Shaping a minibinder against ribosomal protein bS16

How do you hold on to the edge of a beta sheet that is surrounded by charge? The backbone there offers hydrogen bonds, but water offers them too, and the small nonpolar patches nearby lie among flexible lysines and acidic side chains that are comfortable in solvent. This is the problem posed by our site on bS16, a protein of the small subunit of the bacterial ribosome.

The target sequence is: MAVVIRLARGGKKKVPFYRIVAADKRFCRDGRFLEVVGTYDPMTEKAVVKKDAAEKWIKTGARVTDTVKKLFTKQGVSLATAAK

The starting minibinder, 94 residues long, is: SLMDLERQVARIVKRIAAEMGYDPNKVSVKATDEPDAVRLVIYMRDPSGEPLSAIARLRKKTLGEDPSDERLYGLLLKVMRFVDDFVEMVAAEQ

Folding the sequences together gives this model.
Amino acid sequence: MAVVIRLARGGKKKVPFYRIVAADKRFCRDGRFLEVVGTYDPMTEKAVVKKDAAEKWIKTGARVTDTVKKLFTKQGVSLATAAK
Amino acid sequence: SLMDLERQVARIVKRIAAEMGYDPNKVSVKATDEPDAVRLVIYMRDPSGEPLSAIARLRKKTLGEDPSDERLYGLLLKVMRFVDDFVEMVAAEQ
Repeated sequence: MAVVIRLARGGKKKVPFYRIVAADKRFCRDGRFLEVVGTYDPMTEKAVVKKDAAEKWIKTGARVTDTVKKLFTKQGVSLATAAK
Repeated sequence: SLMDLERQVARIVKRIAAEMGYDPNKVSVKATDEPDAVRLVIYMRDPSGEPLSAIARLRKKTLGEDPSDERLYGLLLKVMRFVDDFVEMVAAEQ
């Protein structure tokens, strides 16, 4: 199973924001995902990350999109995959 | 100084976290100076004990040079509500 950590567009009220999701690459366009690991609101410049959840996916080989990499770096989330 | 602001923010964030039902003893804050903002990273735990980190940028025009506790409380409450909304969203989706 190929997993990607990416932004998924989400709107709760009248203000759009993004979910940060771990998703199977086969289903990335239908909006399905395996786990929500965070949220990001670019308008208010706020983000929240479940650090252990994100790092667990990364350690097991999940790819991380460039936008999410920038967010994770600012929050101190490790981008290291598991050593083999 | 940045260190003084970081301590002030941490004290206020811990207070807000406690008011919202989070463990204030698991809260820490790191502040980074940027040209037009102070970037905050808030480390804390959700109610199940899982670690969270939150990032927010406080624009220097909004902060002023020596913000009062009252002004910071208002700004930081918005950040903490964003965290709490996320925690509620994840819990509701389980």

Every structure here is computed, and every verdict on binding comes from a prediction about the interface, not from a measurement.

At the start, the binder's third strand pairs with the target backbone at A47, V49 and K51, while its second helix lies across the sheet around target T39 and V48. Each design makes one swap in the best sequence so far, which we call the reference.

We begin on the binder's third strand with E50->R, replacing a glutamate that only grazes target K50. The modelled interaction is about as strong as before, and the reference stands. The arginine forms a salt bridge with target D52, and binder Y43 gains a hydrogen bond to the backbone of target Q75. These polar contacts may simply be worth little more than the water they displace.

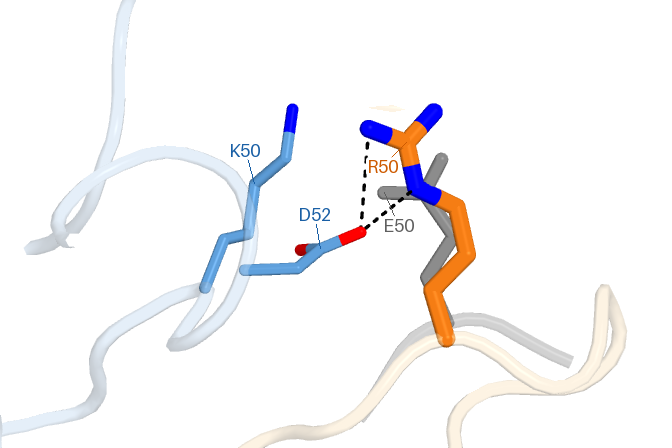
E50->R is shown beside target K50 and D52, with the old side chain in gray, the new one in orange and the target residues in blue. Throughout, dashed lines are the polar contacts of just the one model drawn; the text counts only contacts that most of the models share.

On the second helix, F82->D replaces a ring that rests against target T39, D41, K46, A47 and V48. This swap is predicted to destabilize the complex. The aspartate pairs with target K46, and binder F86 picks up target V37, but the ring's packing is gone. Binder V79 also loses target K46, and the backbone of binder S53 loses its hydrogen bond to target Q75. A salt bridge seems a poor exchange for a broad nonpolar surface.

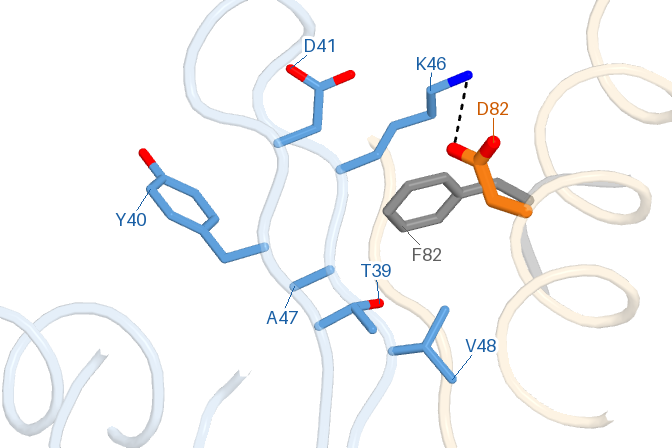
F82->D is shown with target T39, Y40, D41, K46, A47 and V48.

With E50->W, the glutamate at the fringe of target K50 becomes a large aromatic residue. The modelled interaction gets weaker, so E50 stays. The tryptophan does lie against target D52, and the contacts offer no clear explanation, although covering a carboxylate with a largely nonpolar ring could carry a cost.

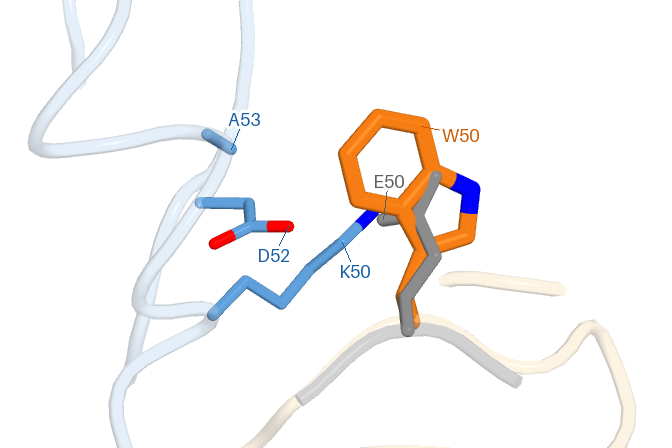
Target K50, D52 and A53 surround the E50->W swap.

Now consider R39->E on the binder's second strand. The arginine leans on target K74 and donates a hydrogen bond to its backbone. Reversing the charge is predicted to stabilize the complex, and this design becomes the reference. The glutamate still lies along K74 but now makes a salt bridge with it, and binder S53 adds a hydrogen bond to target Q75. The likely gain comes from turning repulsion between neighbouring positive charges into attraction.

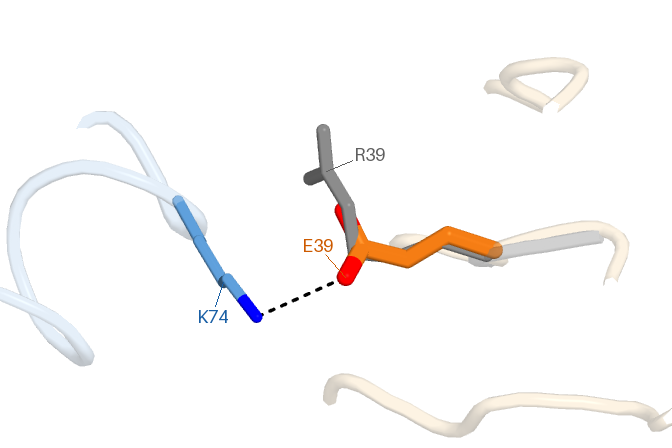
R39->E appears next to target K74.

R57->E makes the same reversal on the third strand, where the arginine lies against target E45 and forms a salt bridge with it. Predicted stability hardly moves, and we keep the arginine. The glutamate still touches E45, while the salt bridges from both binder position 57 and binder R59 disappear. That suggests these ion pairs contribute little, perhaps because water screens them.

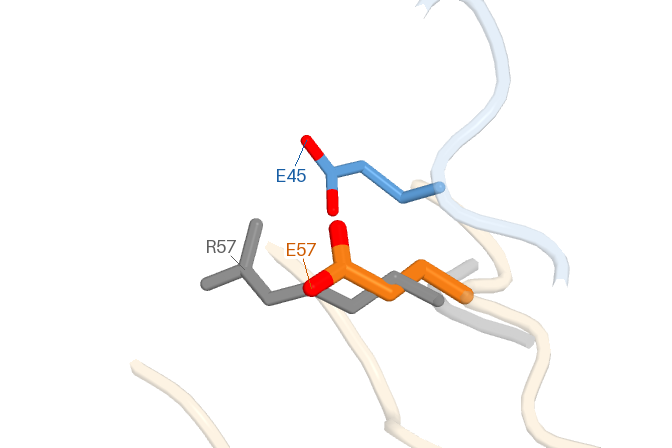
R57->E is drawn with target E45.

In K78->R, a lysine of the second helix that just brushes target K46 gives way to another positive residue. The modelled interaction is essentially unchanged, as is the reference. Arginine remains just as marginal to K46, so its broader charged group apparently finds nothing to engage.

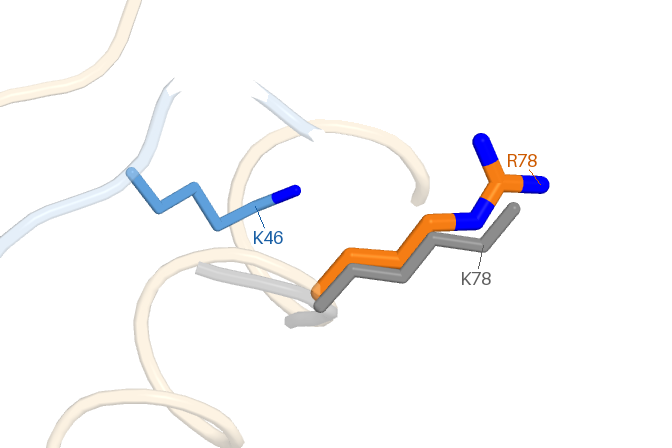
This view shows K78->R and target K46.

R57->N puts a short, neutral amide in place of the binder arginine that pairs with target E45. The complex is predicted to be about equally stable, and the swap is left behind. Asparagine makes a hydrogen bond to E45, which fits the idea that this position does not depend on a positive charge.

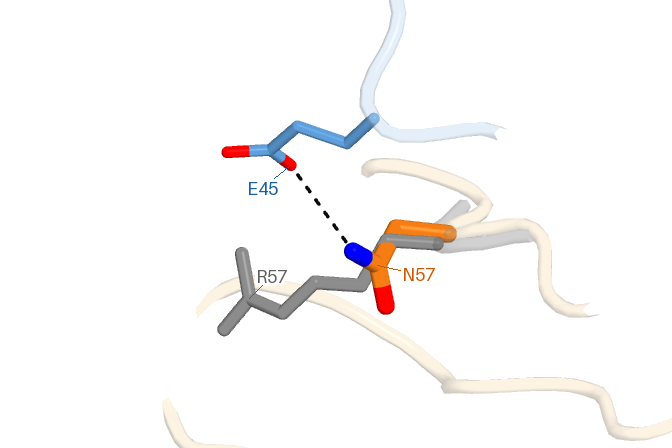
Target E45 is shown alongside R57->N.

Next, F82->Q brings an uncharged polar side chain to the helix position whose ring covers target T39, D41 and K46 through V48. The modelled interaction gets far weaker. The prediction no longer settles on a reliable arrangement of the two proteins, so we cannot assign contacts to the glutamine. Taken with the aspartate result, this points to loss of the nonpolar ring as the shared problem, and F82 stays.

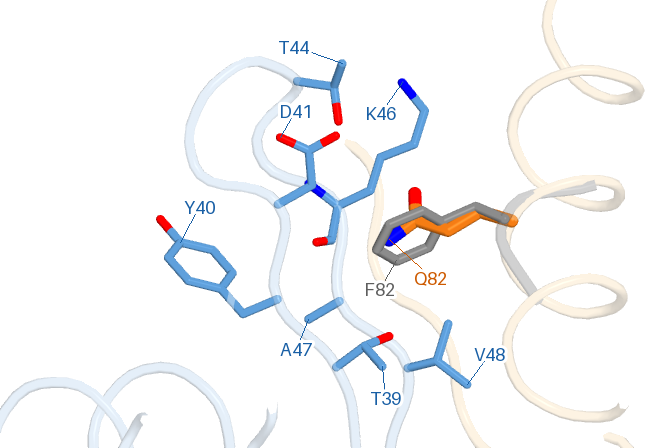
F82->Q is shown among target T39, Y40, D41, T44, K46, A47 and V48.

I55->V shortens a third-strand residue by one carbon. The isoleucine pairs its backbone with target A47 and sets its side chain against K74 and Q75 on a target helix. The prediction is a destabilized complex. Valine preserves the backbone bond and the Q75 contact but no longer reaches K74, so side-chain length probably matters here.

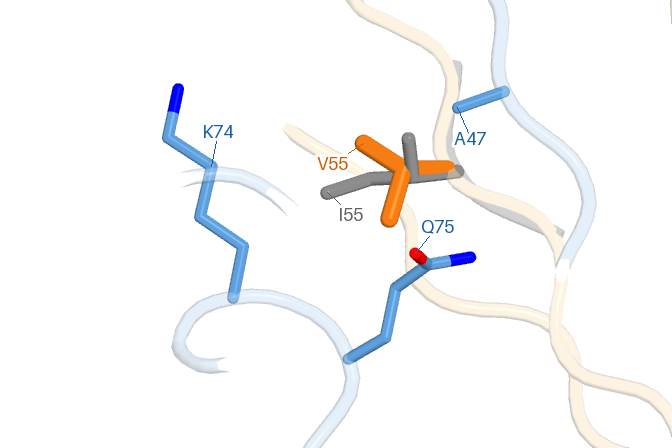
I55->V is pictured with target A47, K74 and Q75.

Near the end of the second helix, E93->D shortens the glutamate that forms a salt bridge with target R19. There is no appreciable change in predicted stability, and the reference holds. Aspartate makes no lasting contact with the target, which suggests that this peripheral bridge is dispensable.

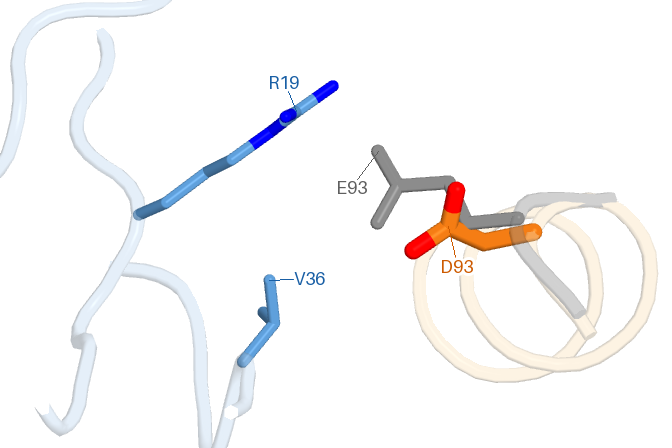
E93->D appears with target R19 and V36.

L52->G removes a third-strand side chain that lies along target K50. This is predicted to destabilize the complex severely. Glycine makes only glancing contact with target V49 and K51, and a new contact between binder F86 and target V36 does not make up the difference. Leucine can cover the hydrocarbon stem of a lysine, and glycine also tends to loosen a beta strand. Both effects may contribute, and this swap cannot separate them.

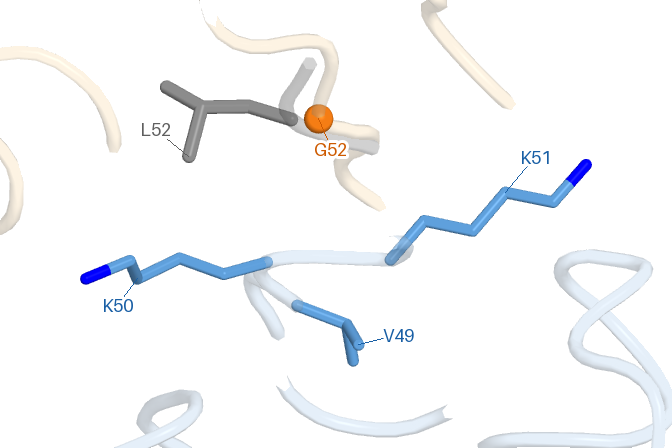
L52->G is drawn opposite target V49, K50 and K51.

One position along comes S53->V. The binder's serine pairs with the backbone of target V49 and hydrogen bonds to target Q75 through both its backbone and its side chain. The modelled interaction gets stronger, and V53 joins E39 in the reference. Valine gives up the hydroxyl but keeps the backbone bonds and nestles against target K51 and Q75. Binder A54 now touches target V48, and binder R57 pairs its backbone with target E45. Valine favors strand geometry, so it plausibly steadies the pairing while adding nonpolar contact.

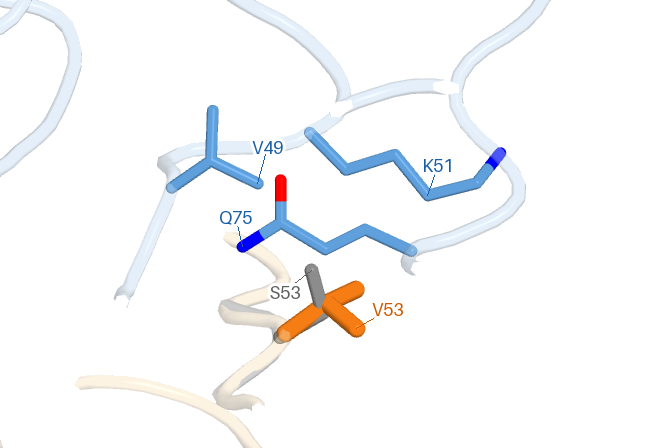
S53->V is shown with target V49, K51 and Q75.

Farther along that strand, R59->H replaces the other arginine that bridges to target E45. The modelled strength stays roughly level, so R59 remains. Histidine offers E45 a hydrogen bond, while the backbone bond between binder R57 and E45 is lost. This end of the strand appears able to rearrange at little cost.

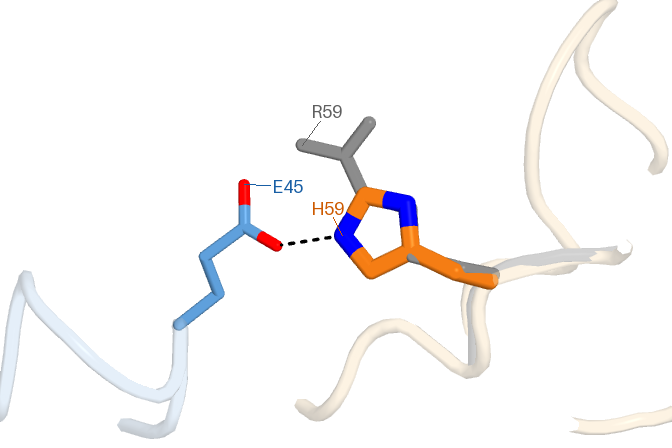
Here R59->H is seen with target E45.

R57->K keeps the charge of a binder residue that now meets target E45 through packing, a salt bridge and a backbone hydrogen bond. The swap is predicted neither to stabilize nor to destabilize the complex noticeably, and it is not carried forward. Lysine retains only the packing and sits near the like charge of target K74. Acidic, neutral and basic replacements have all been tolerated at this position.

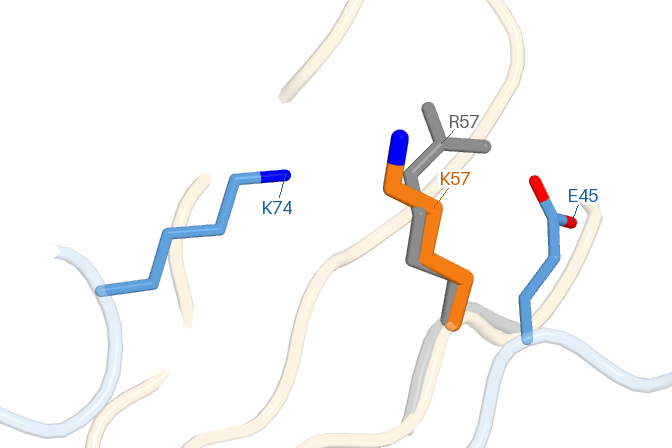
R57->K is displayed with target E45 and K74.

V53->L enlarges the binder side chain lying against target K51 and Q75 and moves its branch point outward. The modelled interaction weakens, and valine is retained. Leucine still touches both residues and pairs with target V49, but its backbone bond to Q75 is gone. Binder A54, F82 and F86 lose contact with target V48, Y40 and V37, respectively, and binder R57 comes near the positive charge of target K74. Such scattered changes suggest that the extra bulk nudges the binder out of its close fit.

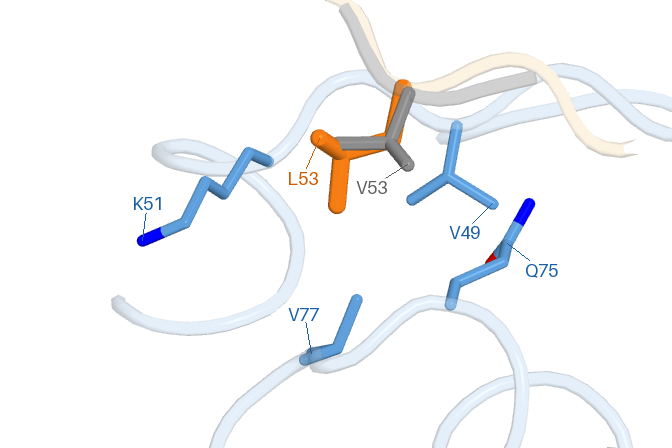
Target V49, K51, Q75 and V77 frame V53->L.

E88->K reverses a charge on the second helix, at a position with no persistent target contact. Predicted stability is much the same, and so the reference is kept. The lysine finds no steady partner either, as we might expect outside the interface.

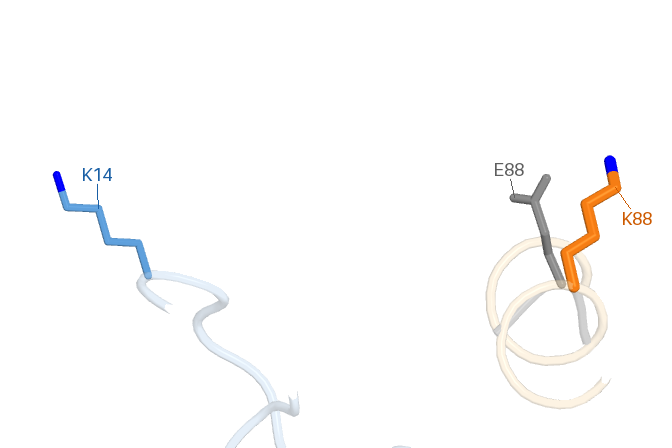
E88->K is shown together with target K14.

Its neighbour changes in M89->E, where the binder's methionine only skims target R19 and V36. The modelled interaction shows no real gain or loss, and methionine stays. Glutamate does form a salt bridge with R19. Adding a bridge to this arginine thus seems to matter as little as removing one did.

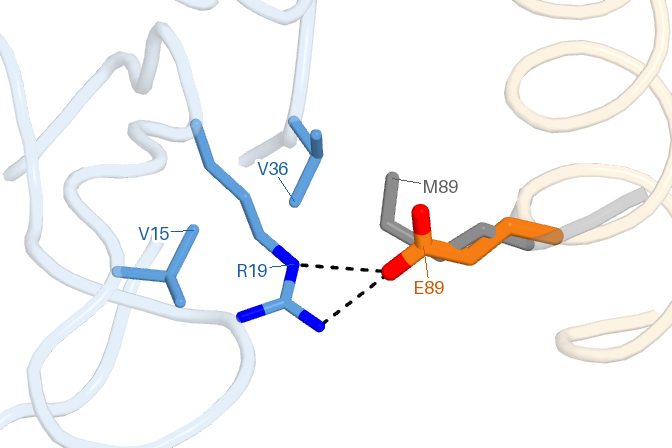
M89->E is drawn near target V15, R19 and V36.

I55->L changes shape without changing size, at the strand position that pairs with target A47 and touches target K74 and Q75. The swap is predicted to stabilize the complex, and L55 enters the reference alongside E39 and V53. Leucine has the same partners as isoleucine, so the contacts alone do not explain the gain. Branching farther from the backbone may let it fit the target helix more snugly.

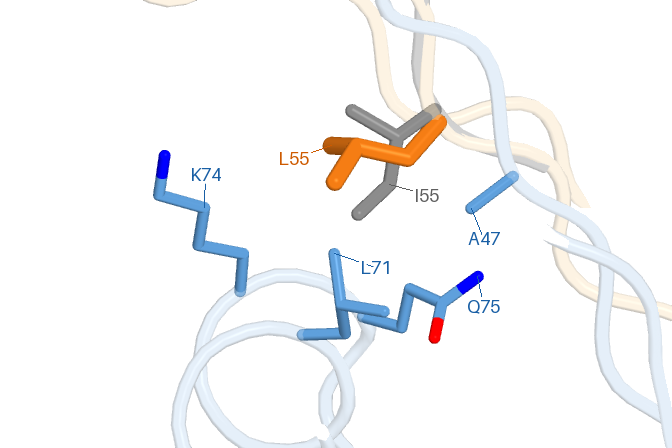
I55->L appears among target A47, L71, K74 and Q75.

K78->E places a negative charge where the binder's lysine makes faint contact with target K46. The predicted stability of the complex is about what it was, and the swap is set aside. Glutamate still only brushes K46 and forms no salt bridge, presumably because the charges are poorly placed to pair.

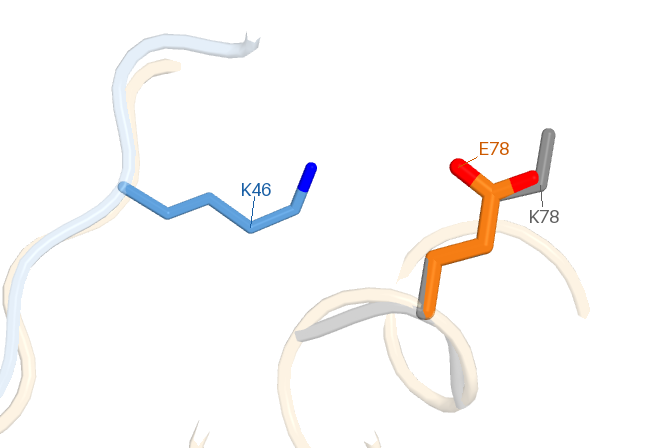
Target K46 is pictured with K78->E.

The best design of the series therefore carries R39->E, S53->V and I55->L. Its modelled interaction is far stronger than that of the start, and its interface is predicted with confidence.

Its sequence is: SLMDLERQVARIVKRIAAEMGYDPNKVSVKATDEPDAVELVIYMRDPSGEPLVALARLRKKTLGEDPSDERLYGLLLKVMRFVDDFVEMVAAEQ

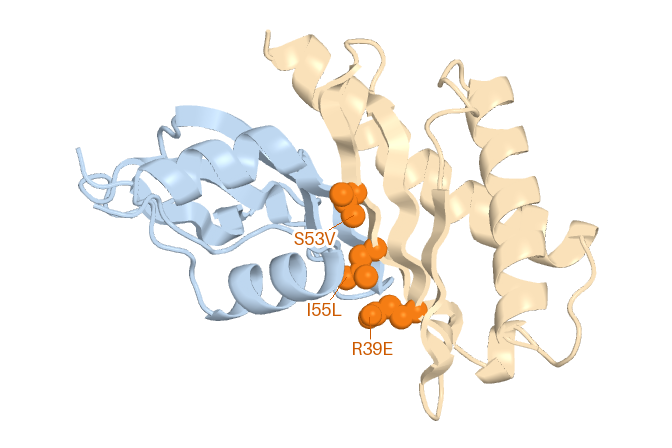
The whole final complex is shown with the target in pale blue, the binder in pale orange and the side chains changed by R39->E, S53->V and I55->L as orange spheres.

So what does this target want from a binder? The predictions favor a strand that extends its sheet, with binder P51, V53 and L55 pairing against the backbone of target K51, V49 and A47. That strand does best with nonpolar side chains of particular shapes: leucine at 52 along target K50, compact valine at 53 against target K51 and Q75, and leucine at 55 reaching target K74. On the binder's helix, they favor phenylalanine at 82, spread over the sheet around target T39 and V48. Binder V83 and F86 share that surface, though no swap tests them. At binder position 39, they favor an acidic residue facing target K74.

The changes to avoid, by these predictions, are aspartate or glutamine at binder position 82, glycine at 52, leucine at 53, a shorter side chain at 55 and tryptophan at 50. Salt bridges to target R19, E45 and D52 can come or go with little computed effect. The modelled complex depends chiefly on a paired strand and closely fitted nonpolar side chains, supported by a well-placed opposite charge beside target K74.